Researcher: What surface does this minibinder cover?

Modeller: A mostly helical face of a TetR family transcriptional regulator from Flavobacteriaceae, where small hydrophobic patches lie among polar and acidic side chains. The structures and the changes in binding are all computed, not measured.

Researcher: The target sequence is: MKQETRQEEIIRVAAKLFKEKGYSAVTMRDLATAMNIKAASLYNHINSKQDILESIIISIAEKFTVGMTSVLASNATCIEKLKEIIALHVEISSQNIYGMAALNHDWMHLESQLNHYKKLRSDYENDFKTILIEGVNSGEIIDIKPDVMMFSILTTLRSLYLWIPKKEDVNLKELTNNLNEILIKGVVK

The starting binder, 91 residues long, is: SRREAKADVRKALMEIQKSISSSDNSKDFSRYLKLVEKLIKILKSPNDKKELEKKAKEIKRSKSSSGGSKKAARQARRALILAAGMARRSQ

Folding the sequences together gives this model.
Amino acid sequence: MKQETRQEEIIRVAAKLFKEKGYSAVTMRDLATAMNIKAASLYNHINSKQDILESIIISIAEKFTVGMTSVLASNATCIEKLKEIIALHVEISSQNIYGMAALNHDWMHLESQLNHYKKLRSDYENDFKTILIEGVNSGEIIDIKPDVMMFSILTTLRSLYLWIPKKEDVNLKELTNNLNEILIKGVVK
Amino acid sequence: SRREAKADVRKALMEIQKSISSSDNSKDFSRYLKLVEKLIKILKSPNDKKELEKKAKEIKRSKSSSGGSKKAARQARRALILAAGMARRSQ
């Protein structure tokens, strides 16, 4: 059984505090108190609140980038690629509820990594739109403005962290199948 | 060639997936940076090339001066992830 490192624990607890109080309001003292440790102990593992925010947001954004790049490298149909993307969002969101909250609410607080995050986000959206455009051209997807289809689908997927129960009995395969039926059926030609 | 470019992107993705859950990839630094440099060669956008070349140079400098091989390896992995996406779109 893999045991969580101290740094991983710090990041996990901080992500929860960021969601509960907002990034700007959380202090390193708040984090030390939440972990029942001295503030000096935190600084043995991390350099700043920004380092923590970067670790949360950039790591998740990179998981999406890797997943999308893999989807685009495949020979799958456009509909199959959309199903892979839905599964990717379900998996990442279910494993990173507080991290997804930080990504959605606190990304603008990034400093040195802000432009890097914006690049990853923009590239992801452009890649998603490319799948839709290719699907329209192939006749798999209805000929509706790709920006509107992307907004509709990605807004739902990016909000999954609000909807996924924090209970142990969530069936991720069933959730993925239901989202495929709801989100893809509306764009299939 | 286009076939060689696709193979380089695939190799980069495999390396990234092996490391995605790890917080310490110090031993992989040279491999990540070598892959970044390979991917730079297949990029078509001059701006993307220049951006990644600058990042690669900064990462090499960071490893030499900081003594923080864990941090430098993390920076190299981030550059590799960005490069793989750029290279895929260049195809």
């Amino acid at each position: 059984m893999k045991q969580e490192t101290r740094q991983e624990e710090i990041i996990r607890v901080a992500a929860k505090l960021f969601k509960e109080k907002g990034y700007s309001a959380v202090t390193m003292r708040d984090l030390a108190t939440a972990m029942n440790i001295k503030a000096a102990s935190l600084y043995n593992h991390i350099n700043s609140k920004q380092d923590i925010l970067e670790s949360i947001i950039i790591s998740i954004a990179e998981k999406f980038t890797v997943g999308m790049t893999s989807v685009l490298a495949s020979n799958a149909t456009c509909i199959e690629k959309l199903k892979e993307i839905i599964a990717l969002h379900v998996e990442i969101s279910s494993q990173n509820i507080y991290g997804m909250a930080a990504l959605n609410h606190d990304w603008m607080h990034l400093e040195s990594q802000l432009n890097h995050y914006k690049k990853l986000r923009s590239d992801y959206e452009n890649d998603f739109k490319t799948i839709l455009i290719e699907g329209v051209n192939s006749g798999e997807i209805i000929d509706i403005k790709p920006d509107v289809m992307m907004f509709s689908i990605l807004t739902t997927l990016r909000s999954l962290y609000l909807w996924i129960p924090k209970k142990e009995d969530v069936n991720l395969k069933e959730l993925t199948n239901n989202l495929n039926e709801i989100l893809i059926k509306g764009v299939v030609k | 060639s286009r076939r060689e470019a696709k193979a380089d992107v695939r190799k980069a993705l495999m390396e990234i997936q092996k490391s995605i859950s790890s917080s310490d990839n110090s031993k992989d630094f040279s491999r990540y940076l070598k892959l970044v440099e390979k991917l730079i060669k297949i990029l078509k956008s001059p701006n993307d090339k220049k951006e990644l070349e600058k990042k690669a140079k900064e990462i090499k400098r960071s490893k030499s001066s900081s003594g923080g091989s864990k941090k430098a390896a993390r920076q190299a992995r981030r550059a590799l992830i960005l490069a793989a996406g750029m290279a895929r779109r260049s195809q």

Each mutant is compared with the baseline, the best design so far. What happens with I16->V, G68->P, K70->M and R88->K in the binder?

Modeller: I16 in helix 1 rests on target V66, and loop residue G68 has no steady partner. In helix 4, K70 grazes target Q7, while R88 lies across target T69, L72 and A73, hydrogen bonding to the L72 backbone. The mutant ranks far worse. It has no reliable pose, and no single substitution can be blamed.

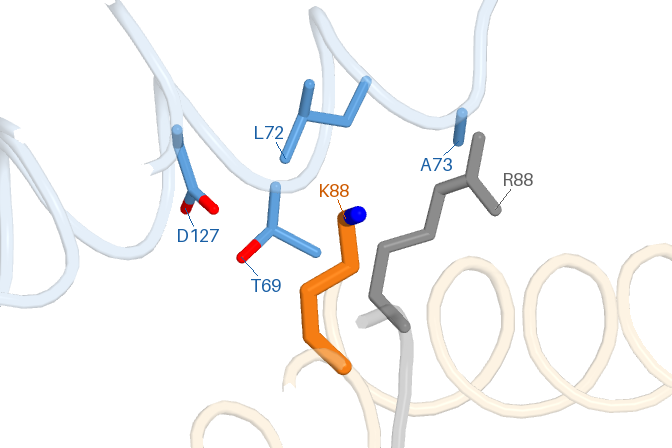
R88->K beside target T69, L72, A73 and D127, with the old side chain gray, the new one orange and target residues blue. These views use one predicted model apiece and draw its polar contacts as dashes; a bond that most other predictions lack is treated as absent in the text.

Researcher: What about L13->Y, L82->V, A84->D and R88->G?

Modeller: L13 in helix 1 meets target T69. In helix 4, L82 touches target H116, A84 brushes T69, and R88 covers the patch around L72. Affinity is expected to fall sharply, and no convincing complex emerges. Stripping away a side chain and putting a charge near T69 could both contribute.

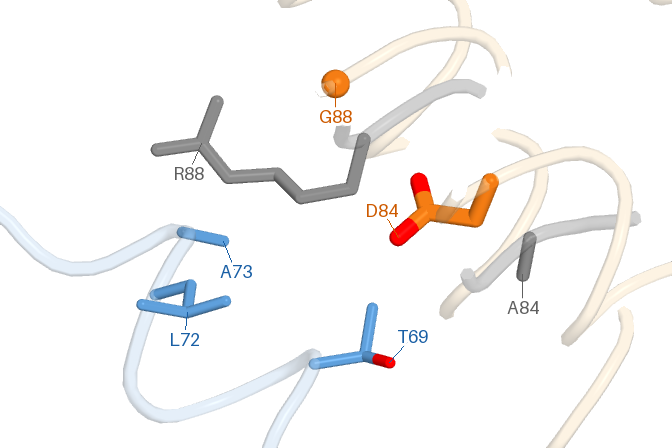
R88->G and A84->D, laid onto the baseline pose, near target T69, L72 and A73.

Researcher: And I81->V with R89->K?

Modeller: Both are in helix 4. I81 sits against target E62, T65 and V66, and R89 forms salt bridges with target D123 and D127. This ranks about the same, so the baseline stays. V81 retains E62 and T65, and K89 still pairs with D127, so these conservative substitutions probably preserve enough of the chemistry.

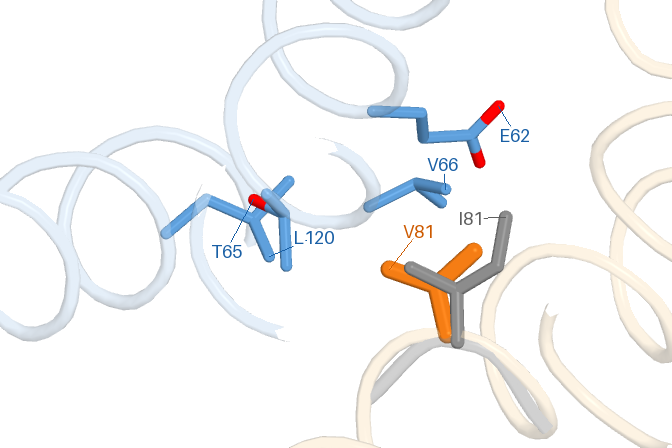
I81->V beside target E62, T65, V66 and L120.

Researcher: What does Q17->I do?

Modeller: Q17, in helix 1, only skims target V66. The mutant ranks worse and cannot be placed confidently. A rigid, beta-branched side chain may fit poorly here, but the contacts do not settle it.

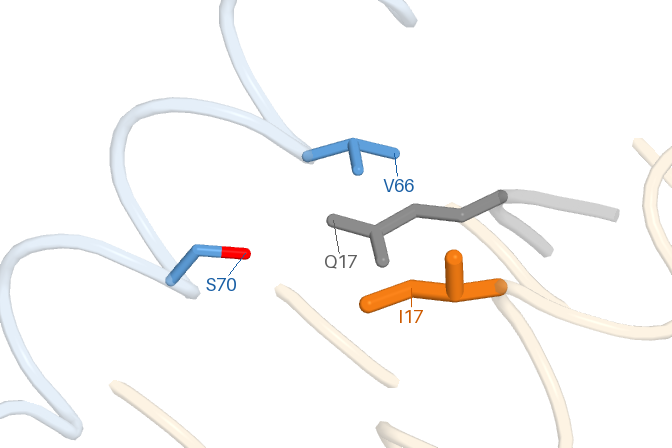
Q17->I, laid onto the baseline pose, near target V66 and S70.

Researcher: How about S22->E, S62->A, G85->R and R88->K?

Modeller: Binder S22, in a loop, and S62, in helix 3, make no lasting contact. G85 in helix 4 just reaches target T69, near R88's patch. Together they are expected to reduce affinity greatly. There is no dependable pose, and their effects cannot be separated.

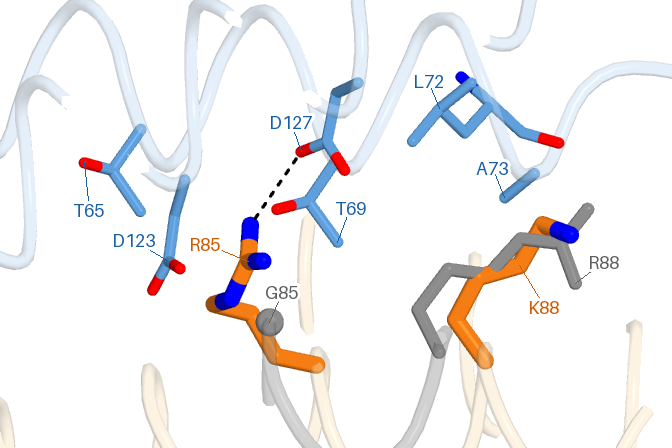
R88->K and G85->R with target T65, T69, L72, A73, D123 and D127.

Researcher: And R78->T?

Modeller: R78, in helix 4, leans on target I58 and E62. Threonine ranks worse, leaving the pose uncertain. It probably lacks arginine's reach, and is also less comfortable in a helix.

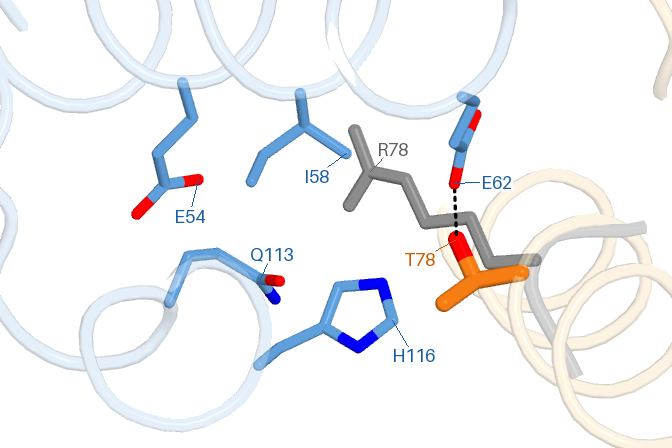
R78->T near target E54, I58, E62, Q113 and H116.

Researcher: What about G85->R alone?

Modeller: Glycine offers only that faint touch on target T69. This substitution is expected to enhance affinity and joins the baseline. R85 forms salt bridges with target D123 and D127, so the likely gain is a positive charge reaching an acidic patch. The earlier mutant containing it presumably suffered from the accompanying substitutions.

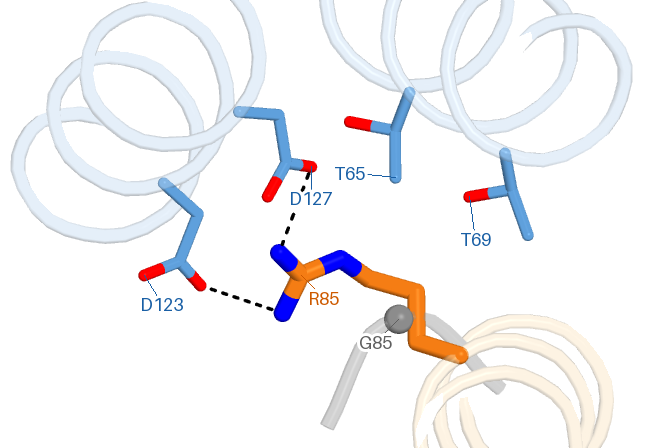
G85->R beside target T65, T69, D123 and D127.

Researcher: What follows from S21->N and R88->F?

Modeller: Loop residue S21 grazes target K2, and R88 still covers target T69, L72 and A73. The pair ranks better, and both are kept. N21 hydrogen bonds to target K63, while F88 takes over arginine's patch, whose largely nonpolar surface plausibly suits a ring. R85 trades target D123 for a hydrogen bond to T69. Either substitution could account for the gain.

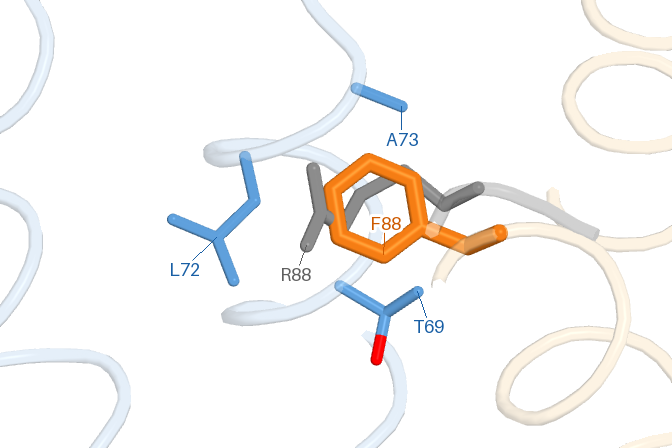
R88->F against target T69, L72 and A73.

Researcher: And G68->L?

Modeller: This loop glycine has no regular contact with the target. Leucine is expected to reduce affinity. It finds no partner either, so direct contacts do not explain the result; the loop may need glycine's flexibility.

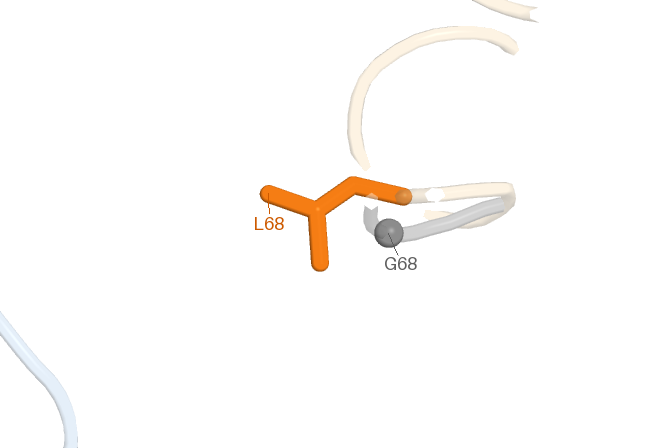
G68->L, with no target residue close enough to draw.

Researcher: How do R10->H, S26->E, K70->M and R74->M fare?

Modeller: R10 in helix 1 hydrogen bonds to the backbone of target A73, S26 in helix 2 has no steady partner, and K70 and R74 in helix 4 merely brush target Q7. The mutant ranks far better and becomes the baseline. M70 nestles against target Q7, I46, D51 and S55, and M74 against S55 and I58, while H10 and E26 contribute little or no contact. Flexible, nonpolar methionines seem to extend the packed surface, though neither substitution is isolated.

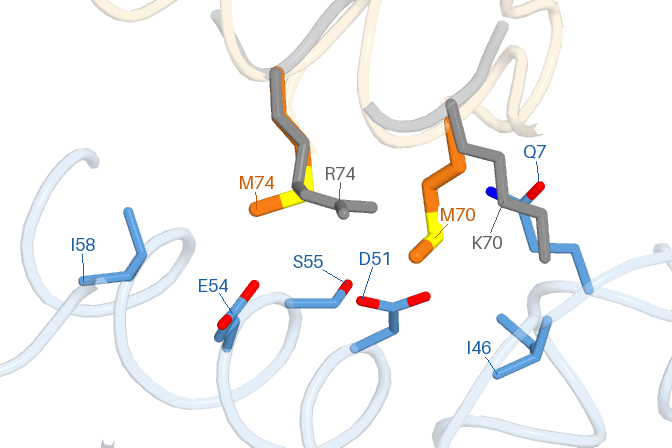
K70->M and R74->M, with the old binder laid onto the new pose, near target Q7, I46, D51, S55 and I58.

Researcher: What about M70->V, K71->H, I81->F and R85->Y?

Modeller: All lie in helix 4. M70 fills the site around target I46, K71 pairs with target D51, I81 contacts target E62 and V66, and R85 bonds to target T69 and D127. A large reduction in affinity is expected. The pose shifts, and although F81 and Y85 reach target L120, V70 and H71 hardly engage. Losing the salt bridges and methionine's packing may outweigh the aromatic contacts.

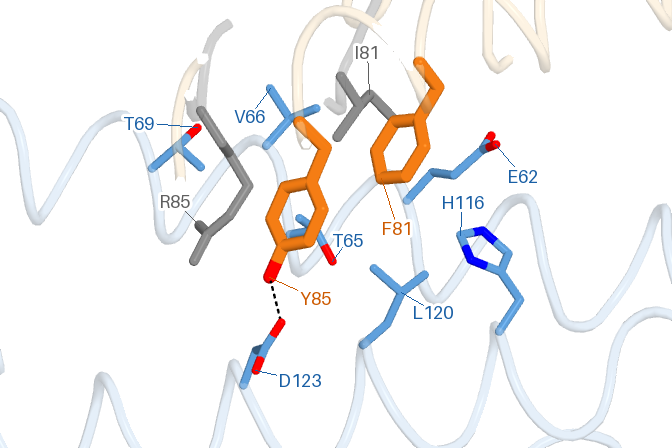
I81->F and R85->Y among target E62, T65, V66, T69, L120 and D123.

Researcher: And L13->N?

Modeller: L13 now lies over target V66, T69 and S70. Asparagine ranks far worse, with no trustworthy pose. A polar amide is probably a poor replacement for leucine's hydrophobic packing.

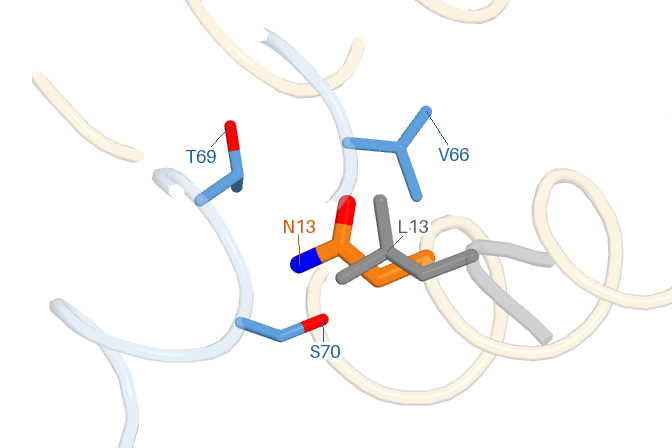
L13->N beside target V66, T69 and S70.

Researcher: What does N21->H do?

Modeller: N21 supplies the loop's hydrogen bond to target K63. Histidine is expected to reduce affinity substantially. It only grazes target K63 and E91, and binder S23 loses its hydrogen bond to target T5, suggesting that the ring unsettles the loop.

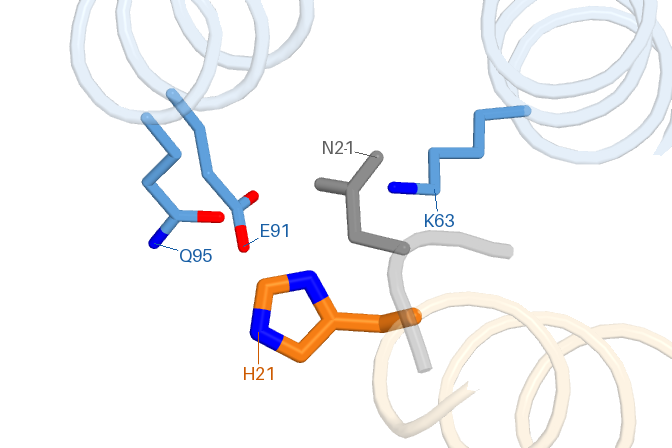
N21->H, with the old binder laid onto the new pose, near target K63, E91 and Q95.

Researcher: And the binder's A73->T?

Modeller: That alanine, in helix 4, has no steady target partner. Threonine ranks better and is carried forward. The contacts are unchanged, so they offer no explanation.

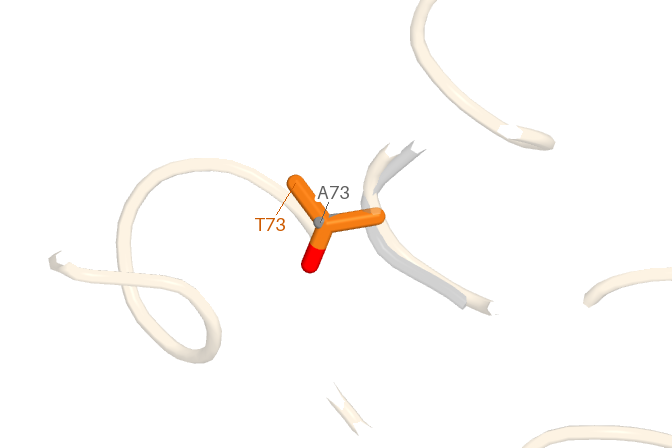
Binder A73->T, with no target residue near enough to show.

Researcher: How about Q17->V, N21->E, K71->T and F88->V?

Modeller: Q17 now rests on target V66, N21 bonds to target K63, K71 pairs with target D51, and F88 covers the target's L72 patch. This combination ranks far worse. The binder shifts; V88 still reaches its patch, but the other substituted residues disengage. The lost polar pairings are a plausible cause.

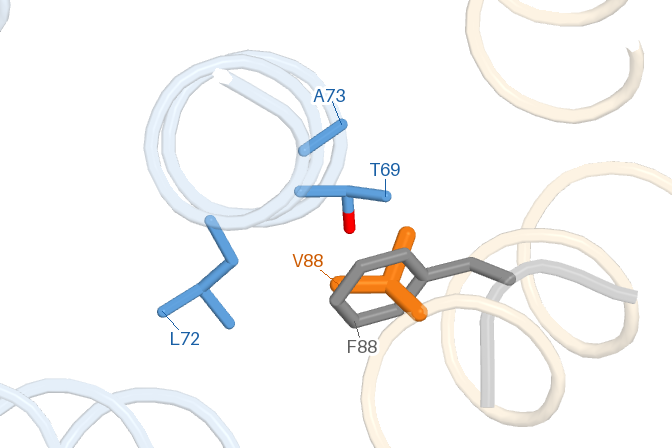
F88->V against target T69, L72 and A73.

Researcher: What happens with L13->V, Q17->R, I20->A and N25->S?

Modeller: L13 and Q17 share target V66, loop residue I20 lies against target E62 and K63, and N25 in helix 2 hydrogen bonds to target Q7. Expected affinity drops steeply. In a shifted pose, V13 keeps leucine's partners and R17 gains a salt bridge to target E91, but A20 and S25 lose contact. Binder N21 and S23 also lose hydrogen bonds, so a loosened loop may be responsible.

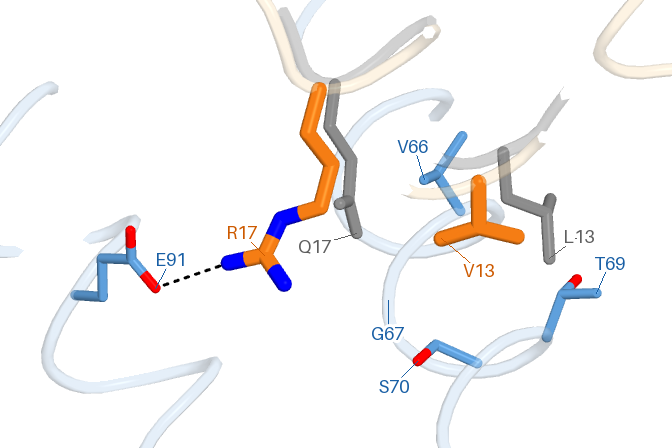
L13->V and Q17->R near target V66, G67, T69, S70 and E91.

Researcher: And L13->H, I16->V, S23->E and I81->L?

Modeller: L13, I16 and I81 converge on target V66, while loop residue S23 tucks against target T5, Q7 and E8, hydrogen bonding to T5 and, through backbone, to E8. The mutant ranks far worse and has no credible pose. Glutamate near E8 may be repelled, and the hydrophobic packing may suffer too.

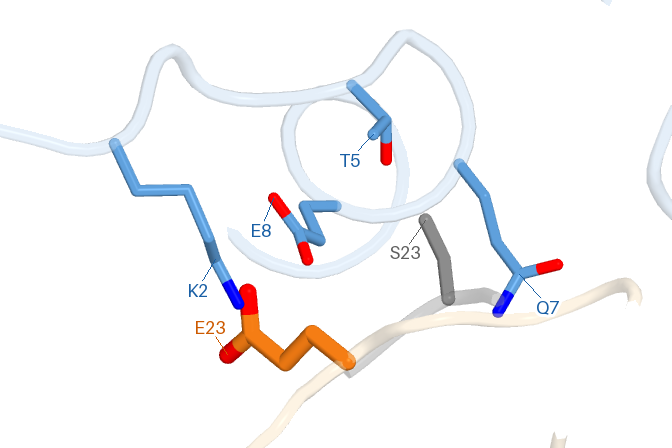
S23->E, laid onto the baseline pose, near target K2, T5, Q7 and E8.

Researcher: Which design is best overall?

Modeller: The one carrying R10->H, S21->N, S26->E, K70->M, A73->T, R74->M, G85->R and R88->F. It ranks far better than the start and has a confident predicted interface. Its sequence is: SRREAKADVHKALMEIQKSINSSDNEKDFSRYLKLVEKLIKILKSPNDKKELEKKAKEIKRSKSSSGGSMKATMQARRALILAARMAFRSQ

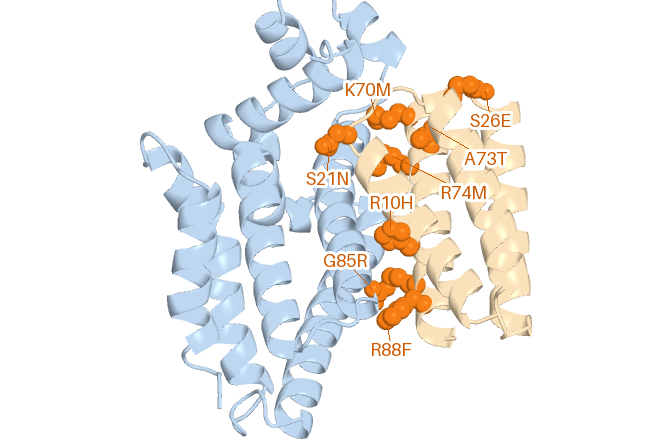
The final complex, with the target pale blue, the binder pale orange and side chains that differ from the start as orange spheres.

Researcher: What does this target want from a binder?

Modeller: The predictions favor a hydrophobic centre, with binder L13, I16 and I81 around target V66. Nonpolar packing flanks it, with F88 on target T69, L72 and A73, and M70 and M74 around target I46, S55 and I58, although those residues arrive alongside other substitutions. Long, positive side chains suit the target's acids: binder K71 meets D51, R77 meets E62, and R85 meets D127. Compact polar residues hold the edge, with binder N21, S23 and N25 hydrogen bonding to target K63, T5 and Q7, respectively.

Single substitutions in the binder argue against a polar amide at 13, isoleucine at 17, histidine at 21, leucine in place of the loop glycine at 68, and shortening R78 to threonine. New contacts do not appear to compensate when they come with a shifted pose and the loss of established ones.